Q: What chemical problem does this site pose for a binder?

A: The target, a peptidase M10 serralysin C-terminal domain-containing protein from Skermanella aerolata, presents hydrophobic strands bordered by loops and aromatic side chains. A binder has to cover that greasy surface while satisfying the polar backbone groups around it. All structures and effects described here are computed, not measured.

Q: The target sequence is: MLGGCLRDSVDIGQFSGIEKFTVGDATQLYFVGGALNAMVTGSNQADVLIFGSGNETFAGRGGADDFVIFSNSGDVDRIVGFNAAEDQVWGDIWFNSNGDPIANRSITEAGGETVVTTSSFAGEVLHELRIDAVGIPQDVFRDWGTYSG

The starting 92-residue minibinder is: DKMKVTAKEENGRLVITFTFDADEVGLTPKEFLEFAREMVEAIQNMTPEELKKLVKNAGVDVKDLKGKLVAFAVKPLKSPKKEQVIRFYLLN

Here is the predicted structure of the unmutated complex.
């Protein structure tokens, strides 16, 4: 049997209390974050990276990547190396199952970054996403309920 | 539902791998990711004793388990093995 040896791997390291995850280039990464503060470097494939409750930084690298936010995705997250021509951001935190908004979303730009702030209707800040890019079209930010893979 | 659970220690970290046969489970990529997210939530809410029991049933006897869990799933794009894998990493 020739399969099953030496495949793409996830490397885990720690830098100043932040877990670092990287993956080789031959395999699409599906990553689901948890409570750890983590830096995740995806593959050159079309990755799917889900923010958990920890403070995460995702670098999708090449490929048409999907970055996903749920109501439990924590306080502050970051995307680096974002490519607005290929990448998408999906927020279950923004819409219910019928596609109705369930939160206020504010998108601002400053200092070479796009800041996406999600607040409850009562005004509580629920999540902040910082993207190292500007000029991101509004249709990049989509309803997770419409995701089809 | 056929699911294989394995566990190992690597450099002071516990790695729990759930392996699913994609043809038998039949989940869409979205459903698989939502399931994986639910598993992350469940594992993170386990006490250390519950988690030790889970990994012991998978063949690993861990003496000291203190970590928080980060899960990931890897789906090979073009592989002769059509497996969906959820892998949990614990610090310690």
């Amino acid at each position: 049997m020739l399969g099953g040896c030496l495949r793409d791997s996830v490397d885990i390291g720690q830098f100043s209390g932040i877990e670092k995850f990287t993956v080789g280039d031959a395999t699409q990464l599906y990553f689901v974050g948890g409570a750890l503060n983590a830096m995740v470097t995806g593959s050159n494939q079309a990755d799917v990276l889900i923010f958990g409750s920890g403070n995460e930084t995702f670098a999708g690298r090449g490929g048409a990547d999907d970055f996903v936010i749920f109501s439990n995705s924590g306080d502050v997250d970051r995307i680096v190396g974002f490519n607005a021509a290929e990448d998408q951001v999906w927020g279950d935190i923004w819409f219910n199952s019928n596609g109705d908004p369930i939160a206020n979303r504010s998108i601002t730009e400053a200092g070479g970054e796009t800041v996406v702030t999600t607040s409850s209707f009562a005004g509580e800040v629920l999540h902040e996403l910082r993207i190292d890019a500007v000029g991101i079209p509004q249709d990049v930010f989509r309803d997770w309920g419409t995701y089809s893979g | 539902d056929k699911m294989k659970v394995t566990a190992k220690e690597e450099n002071g970290r516990l790695v729990i791998t759930f392996t699913f046969d994609a043809d038998e489970v039949g989940l869409t990529p979205k459903e698989f990711l939502e399931f994986a997210r639910e598993m992350v939530e469940a594992i993170q809410n386990m006490t250390p004793e519950e988690l030790k029991k889970l990994v012991k049933n998978a063949g690993v006897d861990v003496k000291d388990l203190k970590g928080k869990l980060v899960a990931f799933a890897v789906k090979p794009l073009k592989s002769p093995k059509k497996e969906q894998v959820i892998r949990f990493y614990l610090l310690n």

How do they meet?

A: The binder's first helix lies across target Tyr30, Val32, Ile50 and Trp144. Its third strand pairs with the target backbone at Tyr30 and Val32, and its second and fourth strands reach target Ile12 and Glu19.

Q: Taking the start as the running best, what does Lys30Arg + Ala73Gln do?

A: It is predicted to weaken binding. In the helix, Lys30 hydrogen-bonds to the backbone of target Trp144 and Gly145, whereas arginine only rests against them. In the third strand, Gln73 loses alanine's backbone bond to target Tyr30, and the binder shifts. Either loss could be responsible.

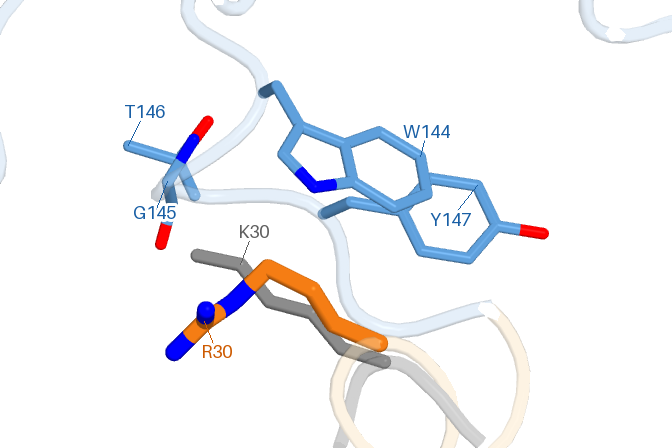
Lys30Arg beside target Trp144, Gly145 and Tyr147, with the old side chain gray, the new one orange and target residues blue. These views use one predicted model apiece and draw its polar contacts as dashes; the text follows the consensus of the predictions, so the two can differ.

Q: What about Pro29Ala + Arg37Gln + Leu69Asp + Tyr89Glu?

A: Predicted binding weakens. Gln37 keeps arginine's helix contacts with target Val32, Phe70 and Asn72, Ala29 remains marginal, and loop residue Asp69 meets target Leu36. In the fourth strand, Glu89 gives up tyrosine's contacts with target Ile12 and Phe21, plausibly a costly loss of hydrophobic cover. Binder Lys30 also loses its hydrogen bonds.

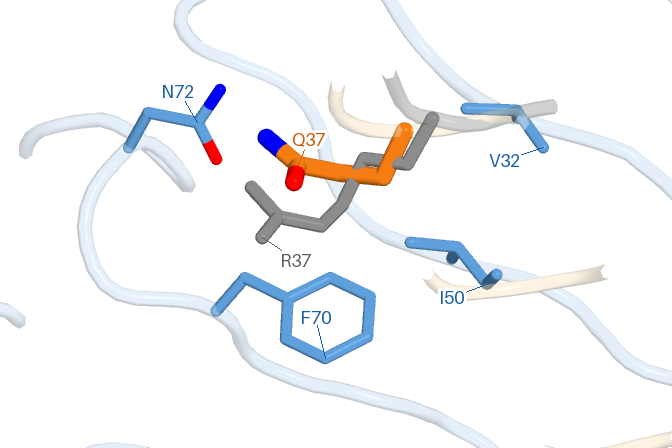
Arg37Gln near target Val32, Ile50, Phe70 and Asn72.

Q: And Pro29Lys + Lys75Leu?

A: This pair is predicted to strengthen binding and becomes the running best. Pro29 only grazes target Tyr30, but lysine reaches from the helix to lie against it and hydrogen-bond with it and target Tyr147. That may outweigh losing the third strand's Lys75 contact with Tyr30 and binder Lys30's hydrogen bonds, though the pose moves and neither edit is isolated.

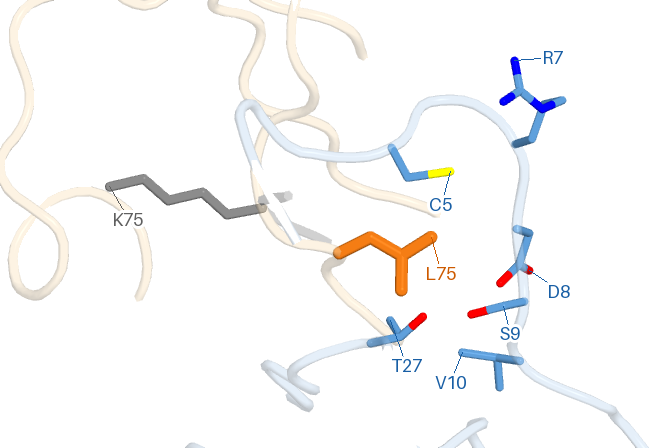
Lys75Leu near target Arg7, Val10 and Thr27, with the old binder overlaid on the new pose.

Q: What follows from Pro76Phe + Lys78Trp?

A: Predicted binding is essentially unchanged, so neither edit is kept. Phe76, ending the third strand, gains a contact with target Arg7, while Trp78 in the following loop finds no lasting partner. Binder Lys30 regains its hydrogen bonds as Lys29 loses one to target Tyr147, perhaps an even trade.

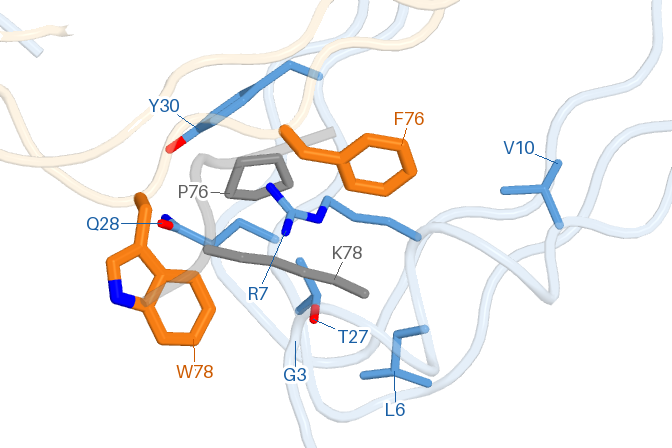
Pro76Phe and Lys78Trp near target Gly3, Arg7 and Thr27.

Q: How does Arg13Ala + Glu34Ser + Leu69Glu + Tyr89Leu fare?

A: It is predicted to weaken binding. The second strand loses Arg13's salt bridge to target Glu19, the helix loses Glu34's hydrogen bond to target Trp144, and Leu89 misses the target Ile12 and Phe21 that tyrosine covers. Position 69 makes no steady contact either way. Shortening three contacting side chains probably costs too much reach.

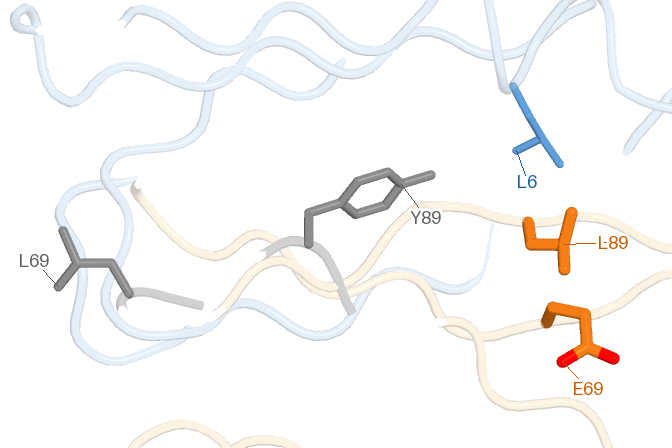
Tyr89Leu and Leu69Glu with target Leu6, the old binder overlaid on the new pose.

Q: What of Arg13Glu + Lys30Ala + Glu41Met + Pro76Ala?

A: Weaker binding is predicted. Glu13 replaces a salt bridge with a charge like that of target Glu19. Ala30 is too short to cover target Trp144, and Met41 drops the helix's Glu41 hydrogen bond to target Asn72. Position 76 stays out of contact. Any of these losses could contribute.

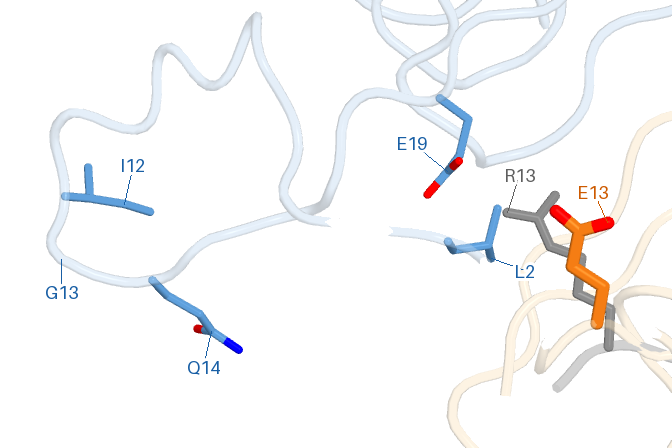
Arg13Glu near target Ile12, Gln14 and Glu19.

Q: And Leu33Tyr + Arg37Lys + Val74Thr + Tyr89Phe?

A: These edits are predicted to weaken binding. Tyr33 keeps leucine's helix contacts with target Tyr30, Val48 and Ile50 and adds Trp144 and Tyr147. However, Lys37 loses the hydrogen bond to target Asn72, Phe89 loses target Phe21, and binder Lys29 loses contacts. Thr74 stays marginal. Extra aromatic contact apparently does not compensate.

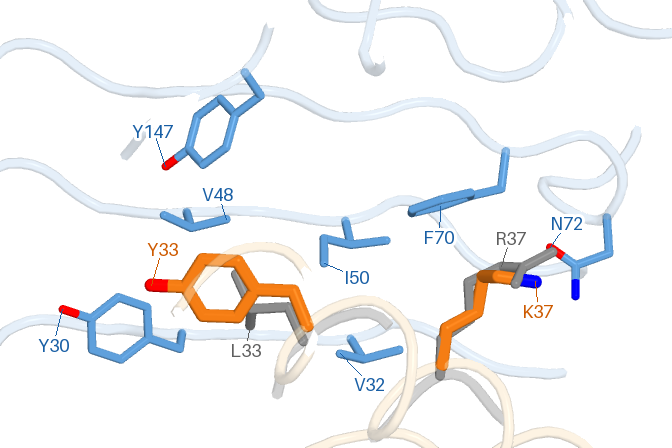
Leu33Tyr and Arg37Lys among target Tyr30, Val32, Ile50 and Asn72.

Q: What happens with Arg37Ala + Leu75Tyr + Pro76Phe + Tyr89Phe?

A: Predicted binding weakens sharply, and no reliable arrangement emerges from which to read new contacts. Alanine removes the long side chain spanning target Val32, Phe70 and Asn72, a plausible cause, but the two new rings in the third strand and the hydroxyl lost at 89 cannot be excluded.

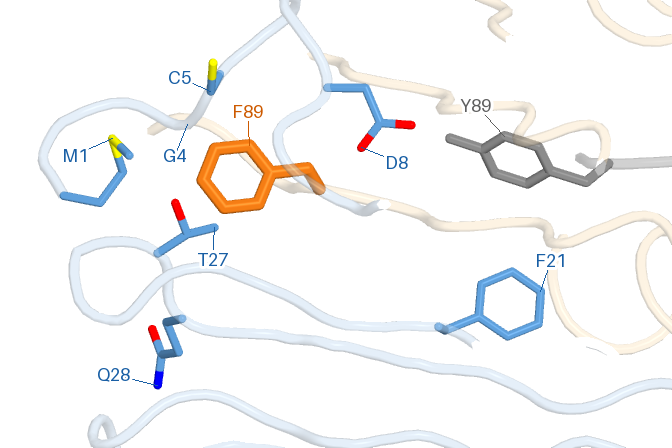
Tyr89Phe near target Phe21 and Thr27, with the variant overlaid on the earlier design's pose.

Q: What about Val74Met + Pro76Phe?

A: The pair is predicted to weaken binding greatly, leaving the binder's placement uncertain. Val74 only skims target Leu29, Tyr30 and Phe31. Since Phe76 is tolerated alongside Trp78, suspicion falls on methionine, which is longer and lacks valine's strand-favoring branch, but that is an inference.

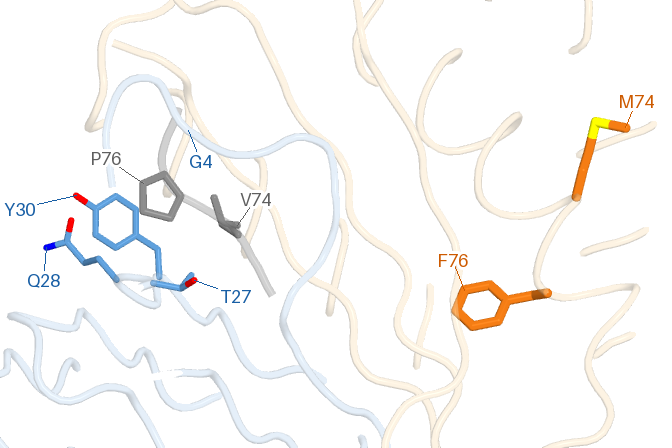
Val74Met and Pro76Phe near target Thr27, Gln28 and Tyr30, with the variant overlaid on the earlier design's pose.

Q: And Arg13Leu + Pro76Leu?

A: A large weakening of binding is predicted. Neither leucine holds a target contact, the salt bridge to target Glu19 disappears, and binder Leu33 leaves target Val48 as the pose changes. Every replacement of Arg13 so far accompanies a loss, although the contacts do not explain the size of this one.

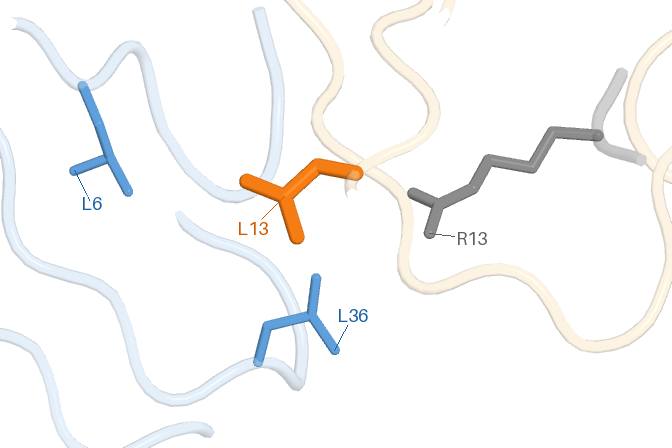
Arg13Leu with target Leu6 and Leu36, the old binder overlaid on the new pose.

Q: How does Leu33Met + Phe72Tyr + Leu75Ser + Pro76Ile compare?

A: It is predicted to weaken binding severely, with no trustworthy model of the complex. The edits alter Leu33, which fits against target Tyr30, Val48 and Ile50, and three third-strand positions with little direct contact. Disturbing helix and strand together may be the trouble, but no culprit can be identified.

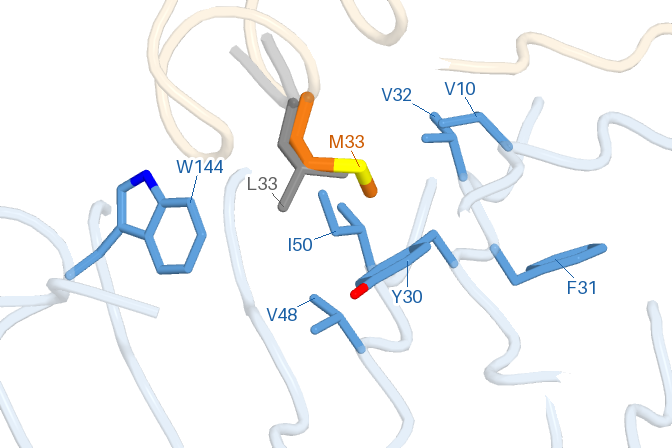
Leu33Met among target Tyr30, Val32, Val48 and Ile50.

Q: What does Val74Thr + Pro76Asp + Ser79Thr + Phe88Ile do?

A: Predicted binding strengthens, making this the running best. Thr74 keeps valine's branched shape and now meets target Phe21. Asp76, loop residue Thr79 and fourth-strand Ile88 have no steady target partners. The binder resettles, with Ala71 bonding to the backbone of target Gly34 and Lys30 regaining its hydrogen bonds, while a few helix contacts lapse. Better strand pairing may explain the gain, but Thr74 also appears in a weaker candidate and cannot take sole credit.

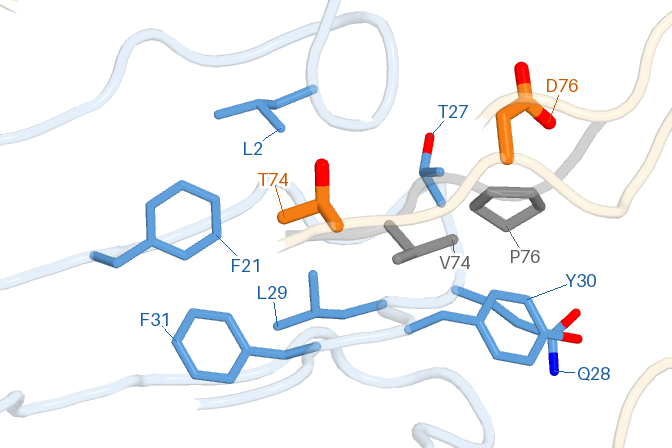
Val74Thr and Pro76Asp near target Phe21, Thr27 and Tyr30.

Q: And Glu24Asp + Val70Arg?

A: Binding is predicted to stay about the same, and the running best stands. Loop position 24 is out of contact with either acid. In the third strand, Arg70 touches target Ala35 and Leu36 just as valine does, presumably through its hydrocarbon stem.

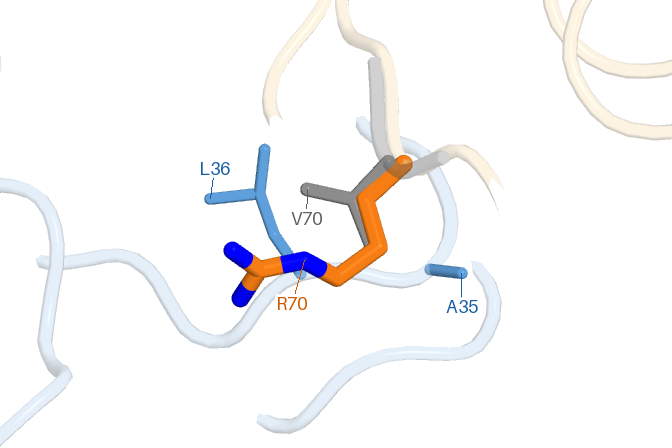
Val70Arg beside target Ala35 and Leu36.

Q: What about Val70Lys + Leu91Phe?

A: These edits are predicted to strengthen binding, and both enter the running best. Lys70 preserves the contacts with target Ala35 and Leu36. In the fourth strand, Leu91 lies against charged target Glu19, whereas phenylalanine reaches hydrophobic Ile12 and Leu36. That better chemical match is the likelier cause, though it is not isolated.

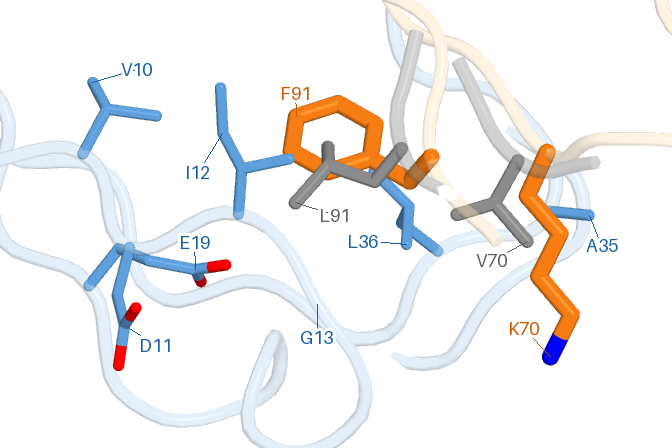
Leu91Phe and Val70Lys near target Ile12, Glu19, Ala35 and Leu36.

Q: What comes of Gln44Lys + Phe91Ala?

A: The prediction is weaker binding. In the helix, Gln44 sits against target Gly34 and Ala35 and hydrogen-bonds to the latter's backbone, while lysine hardly reaches Ala35. Ala91 gives up the ring's cover of target Ile12 and Leu36. The binder shifts, and both losses may matter.

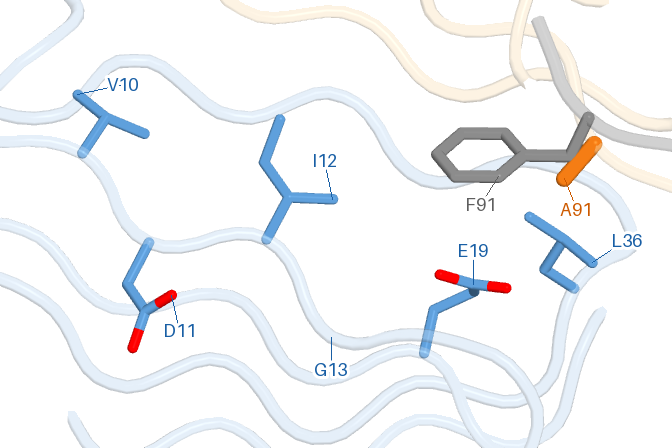
Phe91Ala near target Ile12, Glu19 and Leu36.

Q: And Lys29His + Glu34Thr?

A: Little change in binding is predicted, so neither is carried forward. His29 only brushes target Tyr30, Thr34 loses the hydrogen bond to target Trp144, and binder Glu41 loses its bond to target Asn72. Binder Lys30 gains one to the backbone of target Tyr147, which may partly compensate.

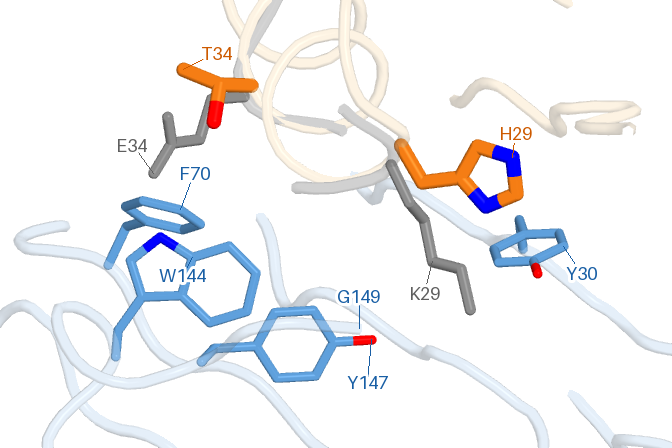
Lys29His and Glu34Thr near target Tyr30, Trp144 and Tyr147.

Q: How about Ala71Leu + Leu75Phe?

A: This is predicted to weaken binding substantially. Both third-strand positions keep their backbone bonds, to target Gly34 and Tyr30 respectively, and Phe75 adds contact with target Val32. Binder Lys30 loses its bonds to target Trp144 and Gly145. The added bulk may strain the binder, but the contacts alone do not explain so large a drop.

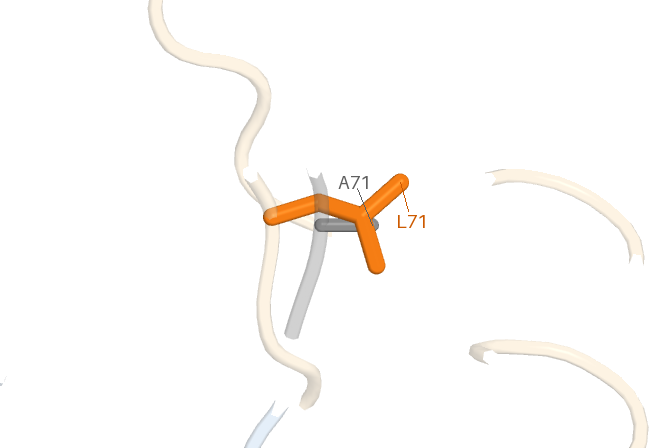
Ala71Leu, with no target residue close enough to be drawn.

Q: Which design is best overall?

A: The one carrying Pro29Lys + Val70Lys + Val74Thr + Lys75Leu + Pro76Asp + Ser79Thr + Phe88Ile + Leu91Phe. It has a confidently modelled interface and is predicted to bind far more strongly than the start.

Its sequence is: DKMKVTAKEENGRLVITFTFDADEVGLTKKEFLEFAREMVEAIQNMTPEELKKLVKNAGVDVKDLKGKLKAFATLDLKTPKKEQVIRIYLFN

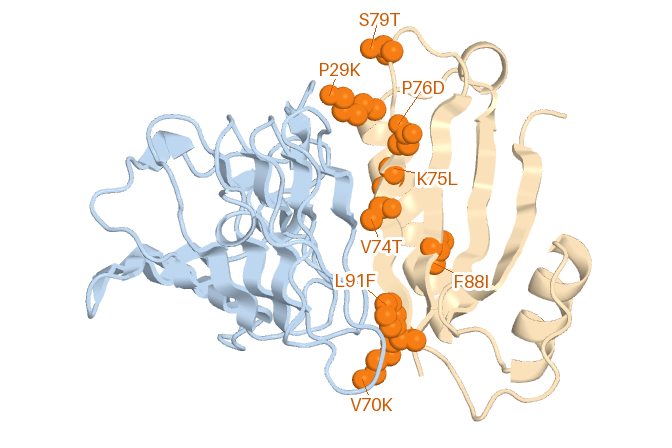
The final complex, with the target pale blue, the binder pale orange and side chains differing from the start as orange spheres.

Q: What does this target want from a binder?

A: The predictions favor a helix with an aliphatic Leu33 against target Tyr30 and Ile50, surrounded by long polar side chains: Lys30 for the backbone of target Trp144 and Gly145, Arg37 for target Val32, Phe70 and Asn72, and Gln44 for target Ala35. The binder's Lys29 and Glu34 appear more negotiable.

They also favor backbone pairing from binder Ala71, Ala73 and Leu75 to target Gly34, Val32 and Tyr30, with Phe72 against target Phe31 and a branched residue at 74. Binder position 70 accepts valine, arginine or lysine, while an aromatic at 91 suits target Ile12 and Leu36.

They disfavor adding bulk at binder positions 71, 73 and 74, replacing Arg13 or Tyr89, and cutting the helix's long side chains back to alanine. Because every candidate combines edits, these preferences for individual positions remain inferences.